The target is a PCI domain-containing protein from Candidatus Lokiarchaeota archaeon, possibly just one domain of it.

Target sequence: MILKLKQSEKNRVLIKRTILELGTKYPRIEMKEIAEKCGELPDLIIDVLQKMIKNEEIYAAYFKTSQTVAFNQQANINEIDLLMERYNDWETTRLKKK

Starting nanobody, numbered sequentially along the chain: QVQLVETGGGLVQAGGSLRLSCAASGNTSSVRIYGWFRQAPGKQRELVAAINNLDIARYADSVKGRFTISRDNTKGSVYLQMNSLKPEDTAVYYCAAILRIGGRLEPSYWGRGTQVTVSS

This is the structural model for those sequences.
């Protein structure tokens, strides 16, 4: 059913966007706050989150006991900093890596 | 799989401002970072601004304090606000979608580019 697949994909896109938005503001957030923000059930949110972590879309961890998501902001920063070094100045970058 | 269309380029006097837009469509959920590259005549493309999925932004030293990259998550658009423009900012500006492939970030999809010309 194409319409049901499109609705399920829209729900997952909303969940992903909510996780990313909250991750820009908080290094640690409870699952219930994510659920309140996007209006989705925690089980679906956990599924989306675990796939994002597995696929390395974000550097984060989910703690089942506390139902808390922790974002590794330093790892996310390191990744974009390395990208800038690689493409900012090809000549300077090559000389620096000597 | 990802289409990128740049708009907003043109001719502007030194000290002026321009705002570039990049409309992203297709399978954009796989994009890790959006970047603005530029290429001046006779030079290599350089990454001047990048923004990730957590809205963490970085800039080349040559544009820090003058350029601001931003996203509109609902529209799938990426912007580059360019203030205090200098003749040395003259270049073709490219929007790029950067994906993680094989454990490495790679610019995988590119727009056609938009010309920015800054007259003295």
């Amino acid at each position: 059913m194409i319409l049901k697949l499109k609705q399920s994909e829209k729900n997952r896109v909303l969940i992903k966007r909510t996780i990313l938005e909250l991750g820009t503001k908080y290094p640690r957030i409870e699952m219930k706050e994510i659920a309140e923000k996007c209006g989705e059930l925690p089980d679906l949110i956990i599924d989306v989150l675990q796939k994002m972590i597995k696929n390395e879309e974000i550097y984060a961890a989910y703690f089942k006991t506390s139902q808390t998501v922790a974002f590794n902001q330093q790892a996310n920063i390191n990744e974009i900093d390395l990208l800038m070094e690689r493409y900012n100045d090809w000549e300077t970058t090559r000389l620096k890596k000597k | 799989q990802v289409q990128l269309v740049e708009t907003g380029g043109g001719l502007v006097q030194a000290g002026g401002s321009l705002r570039l837009s990049c409309a992203a469509s297709g399978n954009t959920s796989s994009v890790r970072i959006y970047g603005w590259f530029r290429q001046a005549p006779g030079k290599q493309r350089e990454l001047v601004a990048a923004i990730n999925n957590l809205d963490i932004a970085r800039y080349a030293d040559s544009v820090k304090g003058r350029f601001t990259i931003s996203r509109d998550n609902t529209k799938g658009s990426v912007y580059l606000q360019m203030n205090s423009l200098k003749p040395e900012d003259t270049a073709v500006y490219y929007c790029a979608a950067i994906l993680r492939i094989g454990g490495r970030l790679e610019p995988s999809y590119w727009g056609r580019g938009t010309q920015v010309t800054v007259s003295s």

All structures and binding outcomes here are computer predictions rather than measurements.

Basically, S29T+N52T pushes predicted binding upward. In the binder's CDR1, Ser29 only grazes target Lys16 and Glu57, whereas Thr29 rests against Lys16. In CDR2, Thr52 settles onto target Ile80, which Asn52 hardly reaches. Threonine's methyl group plausibly improves the fit at both sites, though their shares can't be separated. This becomes the working design.

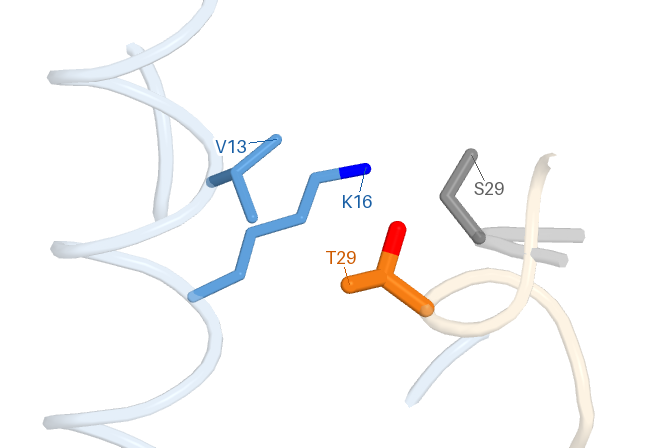
S29T beside target Val13 and Lys16, with the old side chain gray, the new one orange and target residues blue. The close-ups each come from a single predicted structure, whose polar contacts are dashed; the text counts only contacts that most of the models share.

T52V+I56Y probably leaves the binder holding the target far less tightly. Binder Thr52 and Ile56 normally cover target Asn76, Ile77 and Ile80. Valine removes a hydroxyl and tyrosine adds a large ring with a polar tip, but there is no reliable model of the complex to show which matters. Neither mutation is kept.

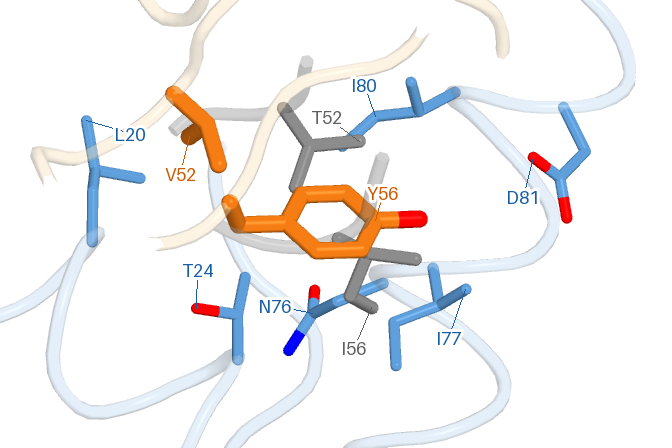
I56Y and T52V near target Asn76, Ile77 and Ile80.

Predicted affinity for the T29F+N53F variant goes down. Binder Phe29 trades target Lys16 for Val13 and Arg17. In CDR2, Phe53 keeps target Leu20 and adds Ile58, but it cannot make the hydrogen bond Asn53 offers to the target's Glu57 backbone. The extra hydrophobic contact may not repay that loss, and the working design stays.

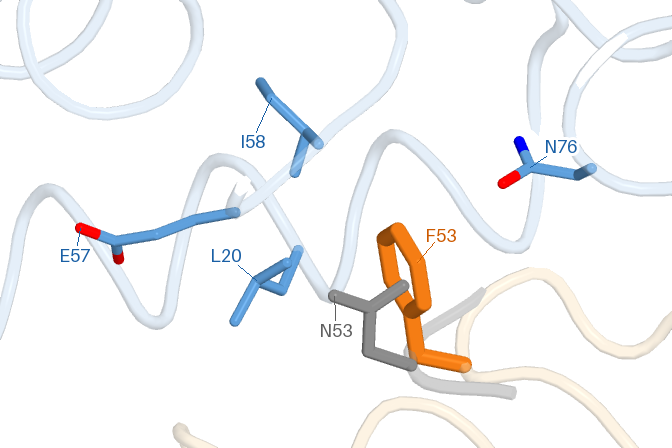
N53F among target Leu20, Glu57, Ile58 and Asn76.

I56F+I98V basically moves predicted binding up. The binder's Phe56 ring keeps target Asn76 and Ile77 and extends to Gln73, while the smaller Val98 in CDR3 still meets target Leu83. Binder Thr52 also gains a hydrogen bond to target Asn76, and binder Thr29 reaches target Leu20. The ring's wider coverage is an appealing explanation, although valine may contribute. Both mutations join the working design.

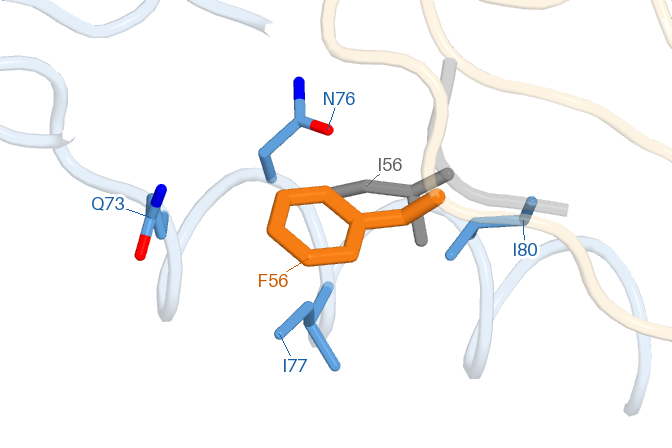
I56F against target Gln73, Asn76 and Ile77.

T29I+T52A probably loosens the binder's grip a great deal. Binder Ile29 keeps target Lys16 and Leu20 and adds Arg17. Ala52, however, has no hydroxyl to bond with target Asn76 and scarcely reaches Ile80, and binder Arg32 slips off target Glu57 and Tyr59. The contacts point toward position 52 as the likelier cause. The pair is dropped.

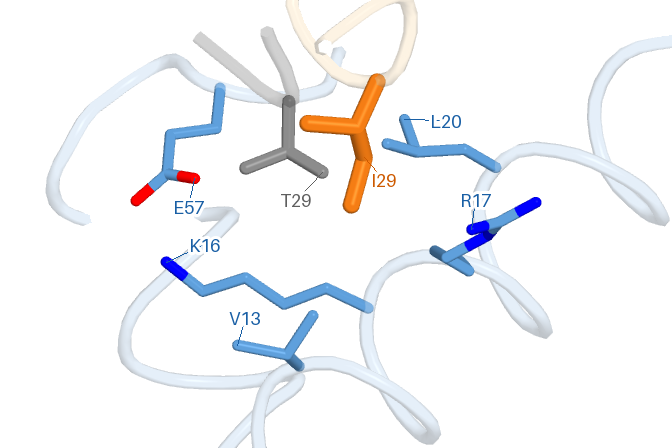
T29I near target Lys16, Arg17 and Leu20.

Predicted affinity for the A50G+N53S variant falls sharply. Both mutations shrink CDR2 side chains. Gly50 lacks the methyl that Ala50 lays against target Ile80. Ser53 preserves Asn53's hydrogen bond to target Asn76, but loses Leu20 and the bond to the Glu57 backbone. Serine seems too short to bridge these parts of the target, and the working design is unchanged.

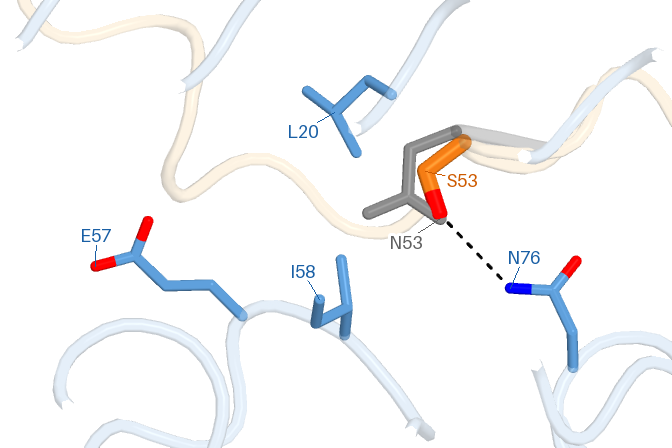
N53S with target Leu20, Glu57 and Asn76.

Basically, I33H+N53L drives predicted binding far downward. In CDR1, Ile33 lies across target Glu79, Ile80 and Leu83; His33 hydrogen-bonds to Glu79 but abandons the two hydrophobic residues. Binder Leu53 is about the size of asparagine, yet loses its hydrogen bonds and only skims the target. Each site appears to get the polarity that suits the other, and neither mutation stays.

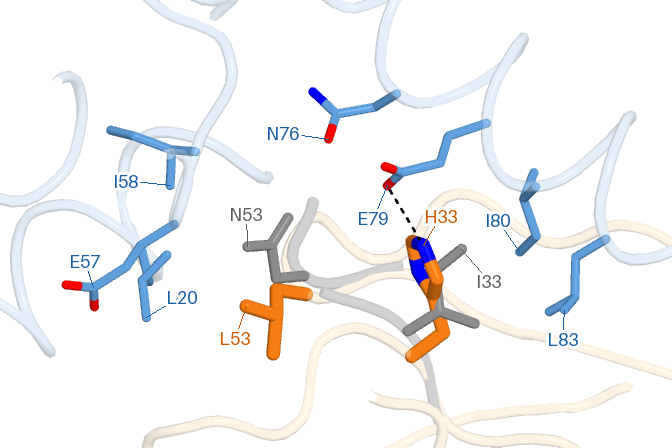
N53L and I33H near target Leu20, Glu57, Asn76, Glu79, Ile80 and Leu83.

T52N+N53F probably leaves the binder much more weakly attached. Binder Asn52 finds a hydrogen bond to the target's Asn76 backbone but gives up Ile80. Phe53 touches target Leu20 and Asn76 without Asn53's bonds to Glu57 and Asn76. A hydrogen bond from position 52 apparently cannot make up for these losses, so the working design stands.

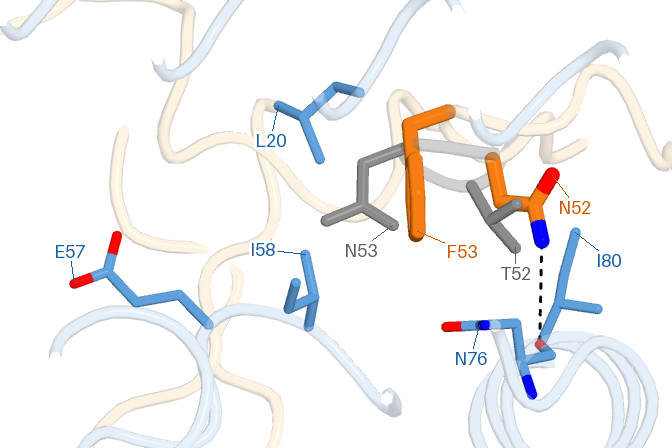
N53F and T52N beside target Leu20, Glu57, Asn76 and Ile80.

Predicted affinity for the R58Y+G103Y variant drops steeply. Arg58 in CDR2 lays its long chain along target Ile80 and Met84 and forms a salt bridge with Asp81. Neutral Tyr58 cannot pair charges, and it meets target Tyr87 instead as the binder adopts a different pose. Tyr103 in CDR3 only brushes target Leu82, hardly more use than glycine's faint contact with Glu56. Losing the arginine may unseat the binder, and the variant is set aside.

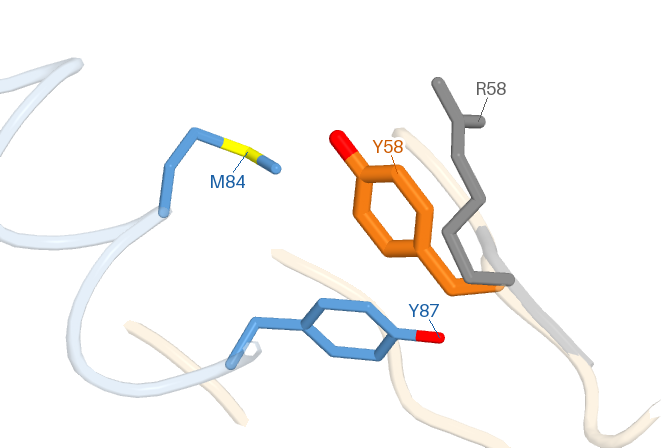
R58Y near target Met84 and Tyr87, with the old binder laid onto the new pose.

A50W+T52R basically sends predicted binding a long way down. Binder Ala50 and Thr52 are both small and sit directly against target Ile80. Tryptophan and arginine would need much more room, so crowding is a reasonable guess, although no dependable binding arrangement emerges to check it. The small residues stay.

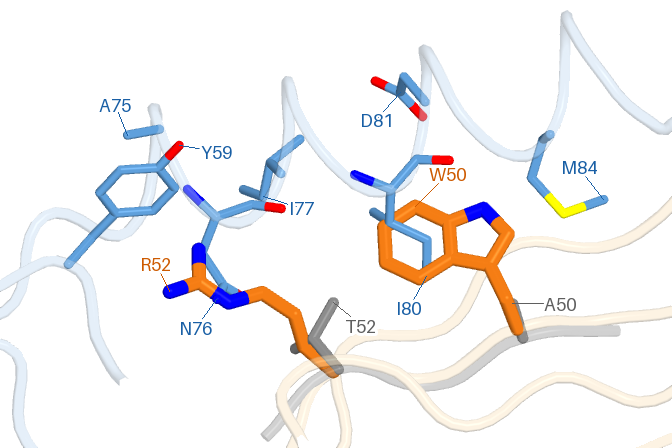
T52R and A50W around target Asn76, Ile77 and Ile80, with the variant laid onto the earlier design's pose.

Probably, T52N+F56I leaves the binder gripping far less tightly. This restores the starting residues at both CDR2 positions. Asn52 makes only glancing contact with target Asn76 and Ile80, and Ile56 retains just Ile77, losing Gln73 and Asn76. The result suggests that Thr52, Phe56 or both account for some of the earlier gains, and both remain.

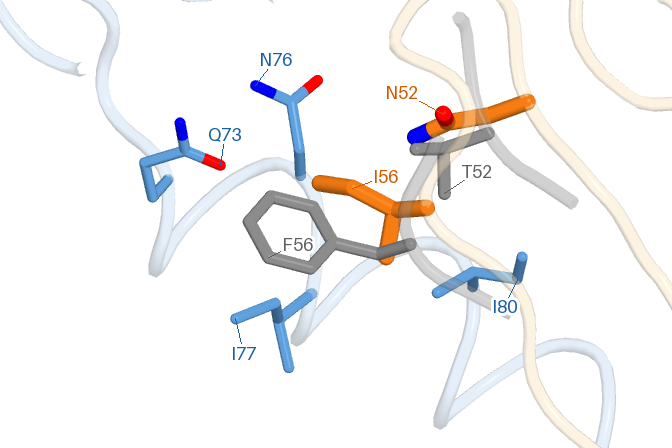
F56I and T52N beside target Gln73, Asn76, Ile77 and Ile80.

Predicted affinity for the I33D+R104Y variant goes down heavily. Replacing Arg104 in CDR3 removes a positive charge close to target Arg86, which sounds helpful. However, binder Asp33 would bring a negative charge to isoleucine's place beside target Glu79, Ile80 and Leu83. Repulsion and lost hydrophobic contact could explain the result, but the complex is too uncertain to tell. Both mutations are dropped.

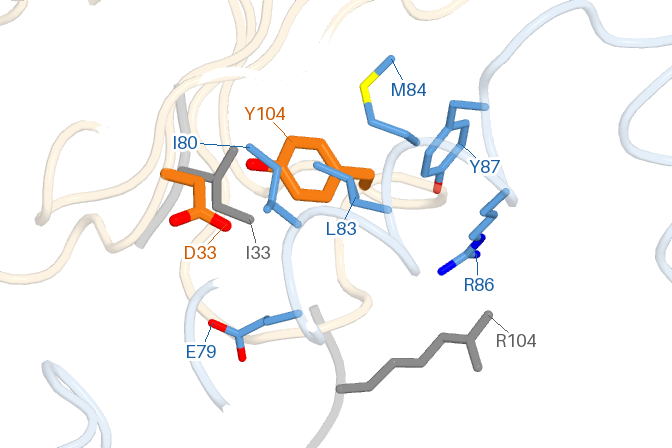
I33D and R104Y near target Glu79, Ile80, Leu83 and Arg86, with the variant laid onto the earlier design's pose.

Basically, I33L+F56Y pulls predicted binding well down, conservative as both mutations look. Binder Leu33 keeps target Ile80 but loses Glu79 and Leu83, suggesting that isoleucine's branching matters. Tyr56 differs from phenylalanine only by a hydroxyl, yet makes no consistent contact in place of target Gln73, Asn76 and Ile77. The contacts don't reveal why, and the working design stays.

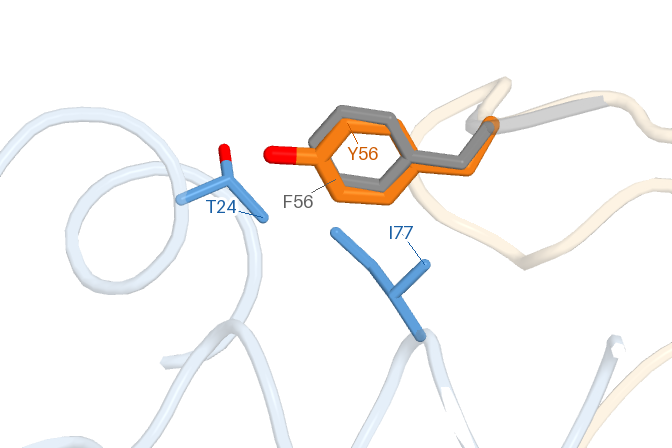
F56Y with target Thr24 and Ile77, the old binder laid onto the new pose.

I33Y+R58K probably weakens the binder's hold greatly. Tyrosine brings a bulky ring to binder Ile33's spot by target Ile80 and Leu83. Lysine keeps the charge that binder Arg58 presents to target Asp81, but has a shorter reach and no flat guanidinium group. With no trustworthy pose, either could be responsible, and neither is kept.

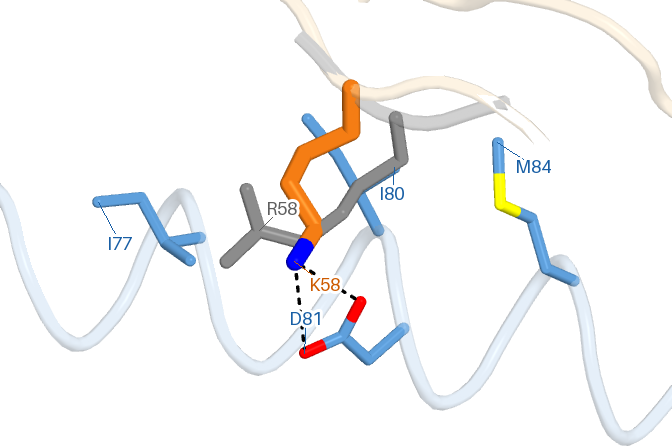
R58K near target Ile80, Asp81 and Met84.

Predicted affinity for the R32L+R100M variant is far lower. Arg32 in CDR1 forms a salt bridge with target Glu79 and hydrogen-bonds to the backbone of Glu56 and Glu57. Arg100 in CDR3 pairs with target Glu56 and Glu79 and bonds to Tyr59. Leucine and methionine can supply none of these polar interactions, which plausibly explains why no convincing complex is found. The arginines stay.

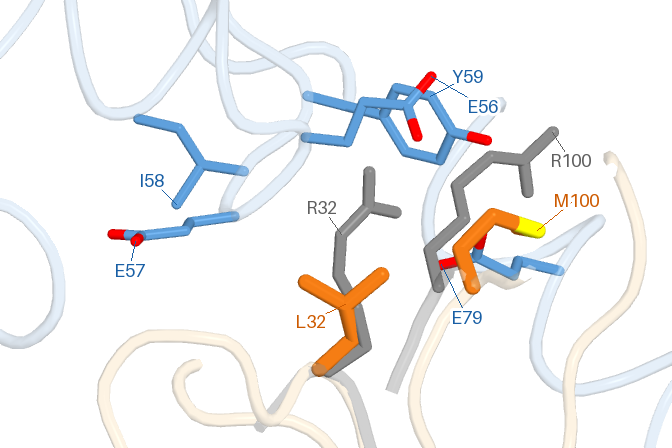
R32L and R100M by target Glu56, Glu57, Tyr59 and Glu79, with the variant laid onto the earlier design's pose.

S30A+L105Q basically nudges aside the working design, pushing predicted binding plainly upward. In CDR1, Ala30 nestles against target Glu57, which serine only brushes. In CDR3, Leu105 touches target Glu79 and bonds through its backbone to Arg86; Gln105 instead hydrogen-bonds to the Glu79 backbone and lies along Glu79, Leu83 and Trp90. Glutamine's nonpolar stem and polar tip seem to suit this mixed surface, though alanine may share the credit. Binder framework residue Gln44 also shifts from target Trp90 to Asn88 and Glu91. Both mutations are carried forward.

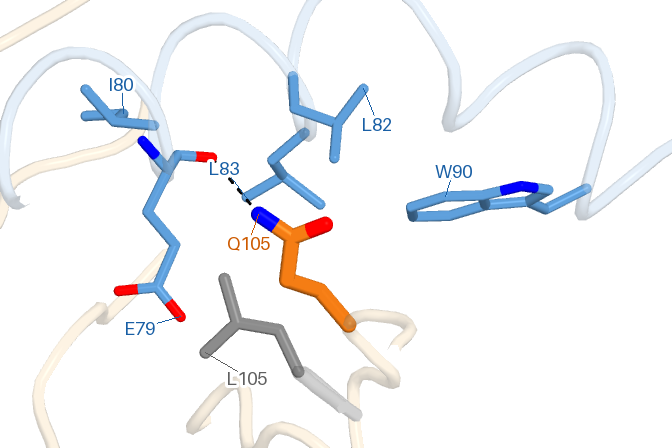
L105Q among target Glu79, Leu83 and Trp90.

Q105I+P107W probably leaves the binder holding on much less tightly. Binder Ile105 keeps only target Leu83, losing Trp90 and the hydrogen bond to Glu79. Trp107 adds target Leu83 to proline's contact with Tyr87, but removes a ring that constrains the CDR3 backbone. Binder Gln44 also loses target Asn88 and Glu91. Added hydrophobic bulk seems a poor substitute here, and the pair is dropped.

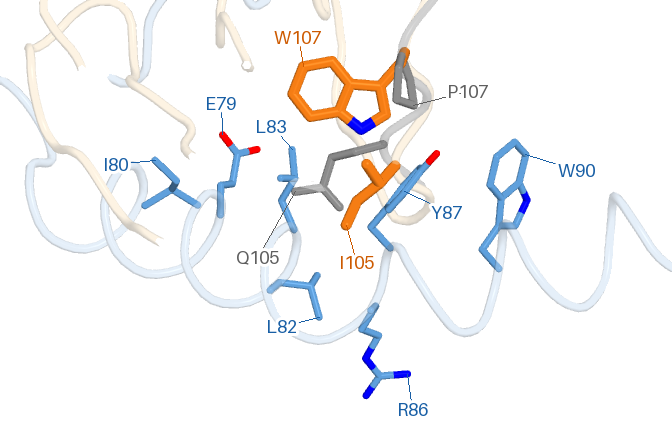
Q105I and P107W near target Glu79, Leu83, Tyr87 and Trp90.

Predicted affinity for the A30V+R58K variant goes down substantially. Binder Val30, despite being larger than alanine, makes only faint contact with target Glu57. Lys58 keeps the salt bridge to target Asp81 and the contact with Ile80 but loses Met84, while binder Ile33 comes away from Ile80. Charge alone may not be enough at position 58, though valine could also be responsible. Neither mutation is kept.

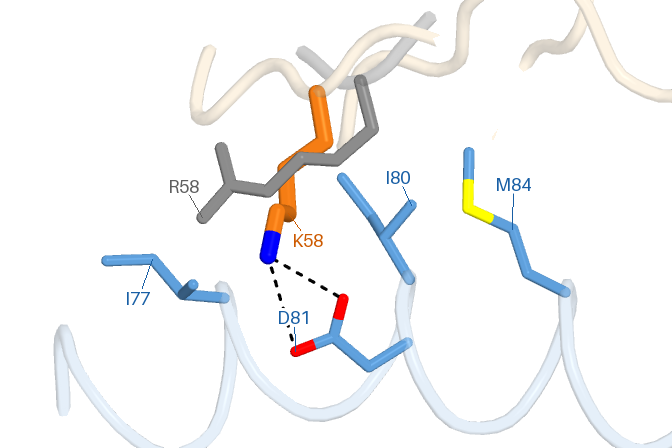
R58K beside target Ile80, Asp81 and Met84.

The best design overall carries S29T+S30A+N52T+I56F+I98V+L105Q. It is predicted to bind far better than the starting nanobody, with a confidently modelled interface.

Final sequence: QVQLVETGGGLVQAGGSLRLSCAASGNTTAVRIYGWFRQAPGKQRELVAAITNLDFARYADSVKGRFTISRDNTKGSVYLQMNSLKPEDTAVYYCAAVLRIGGRQEPSYWGRGTQVTVSS

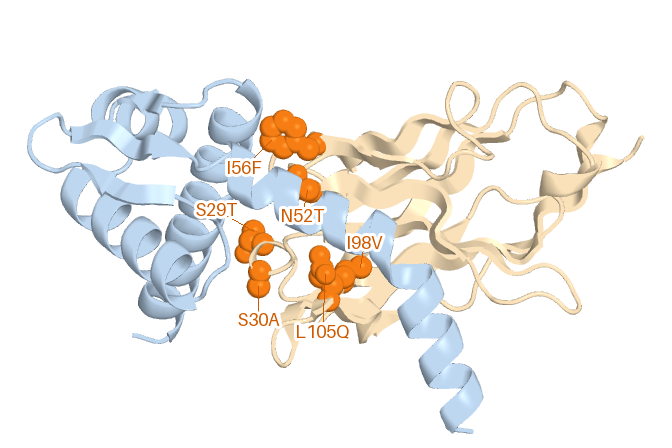
The final complex, with the target pale blue, the binder pale orange and side chains that differ from the start as orange spheres.

The predictions favor a binder that closely covers the target's helical face around Ile80, Leu83, Met84 and Tyr87. That means binder Ile33, a small Ala50 and Thr52 around target Ile80, with Val98 on Leu83 and Phe37, Leu47 and Pro107 on Tyr87. Binder Phe56 extends the coverage to target Gln73, Asn76 and Ile77, while compact residues at binder positions 29 and 30 suit target Lys16, Leu20 and Glu57.

Around that core, the modelled target prefers well-placed polar partners. Binder Arg32, Arg58 and Arg100 pair with target Glu79, Asp81 and Glu56 respectively. Binder Thr52 and Asn53 hydrogen-bond to target Asn76, Asn53 also reaches the Glu57 backbone, and Gln105 bonds to the Glu79 backbone.

The predictions argue against removing those arginines, replacing binder Ile33 or Asn53, crowding positions 50 and 52, or trusting look-alike swaps such as tyrosine at 56 and lysine at 58. Since every variant pairs two mutations, these preferences for individual positions remain inferences.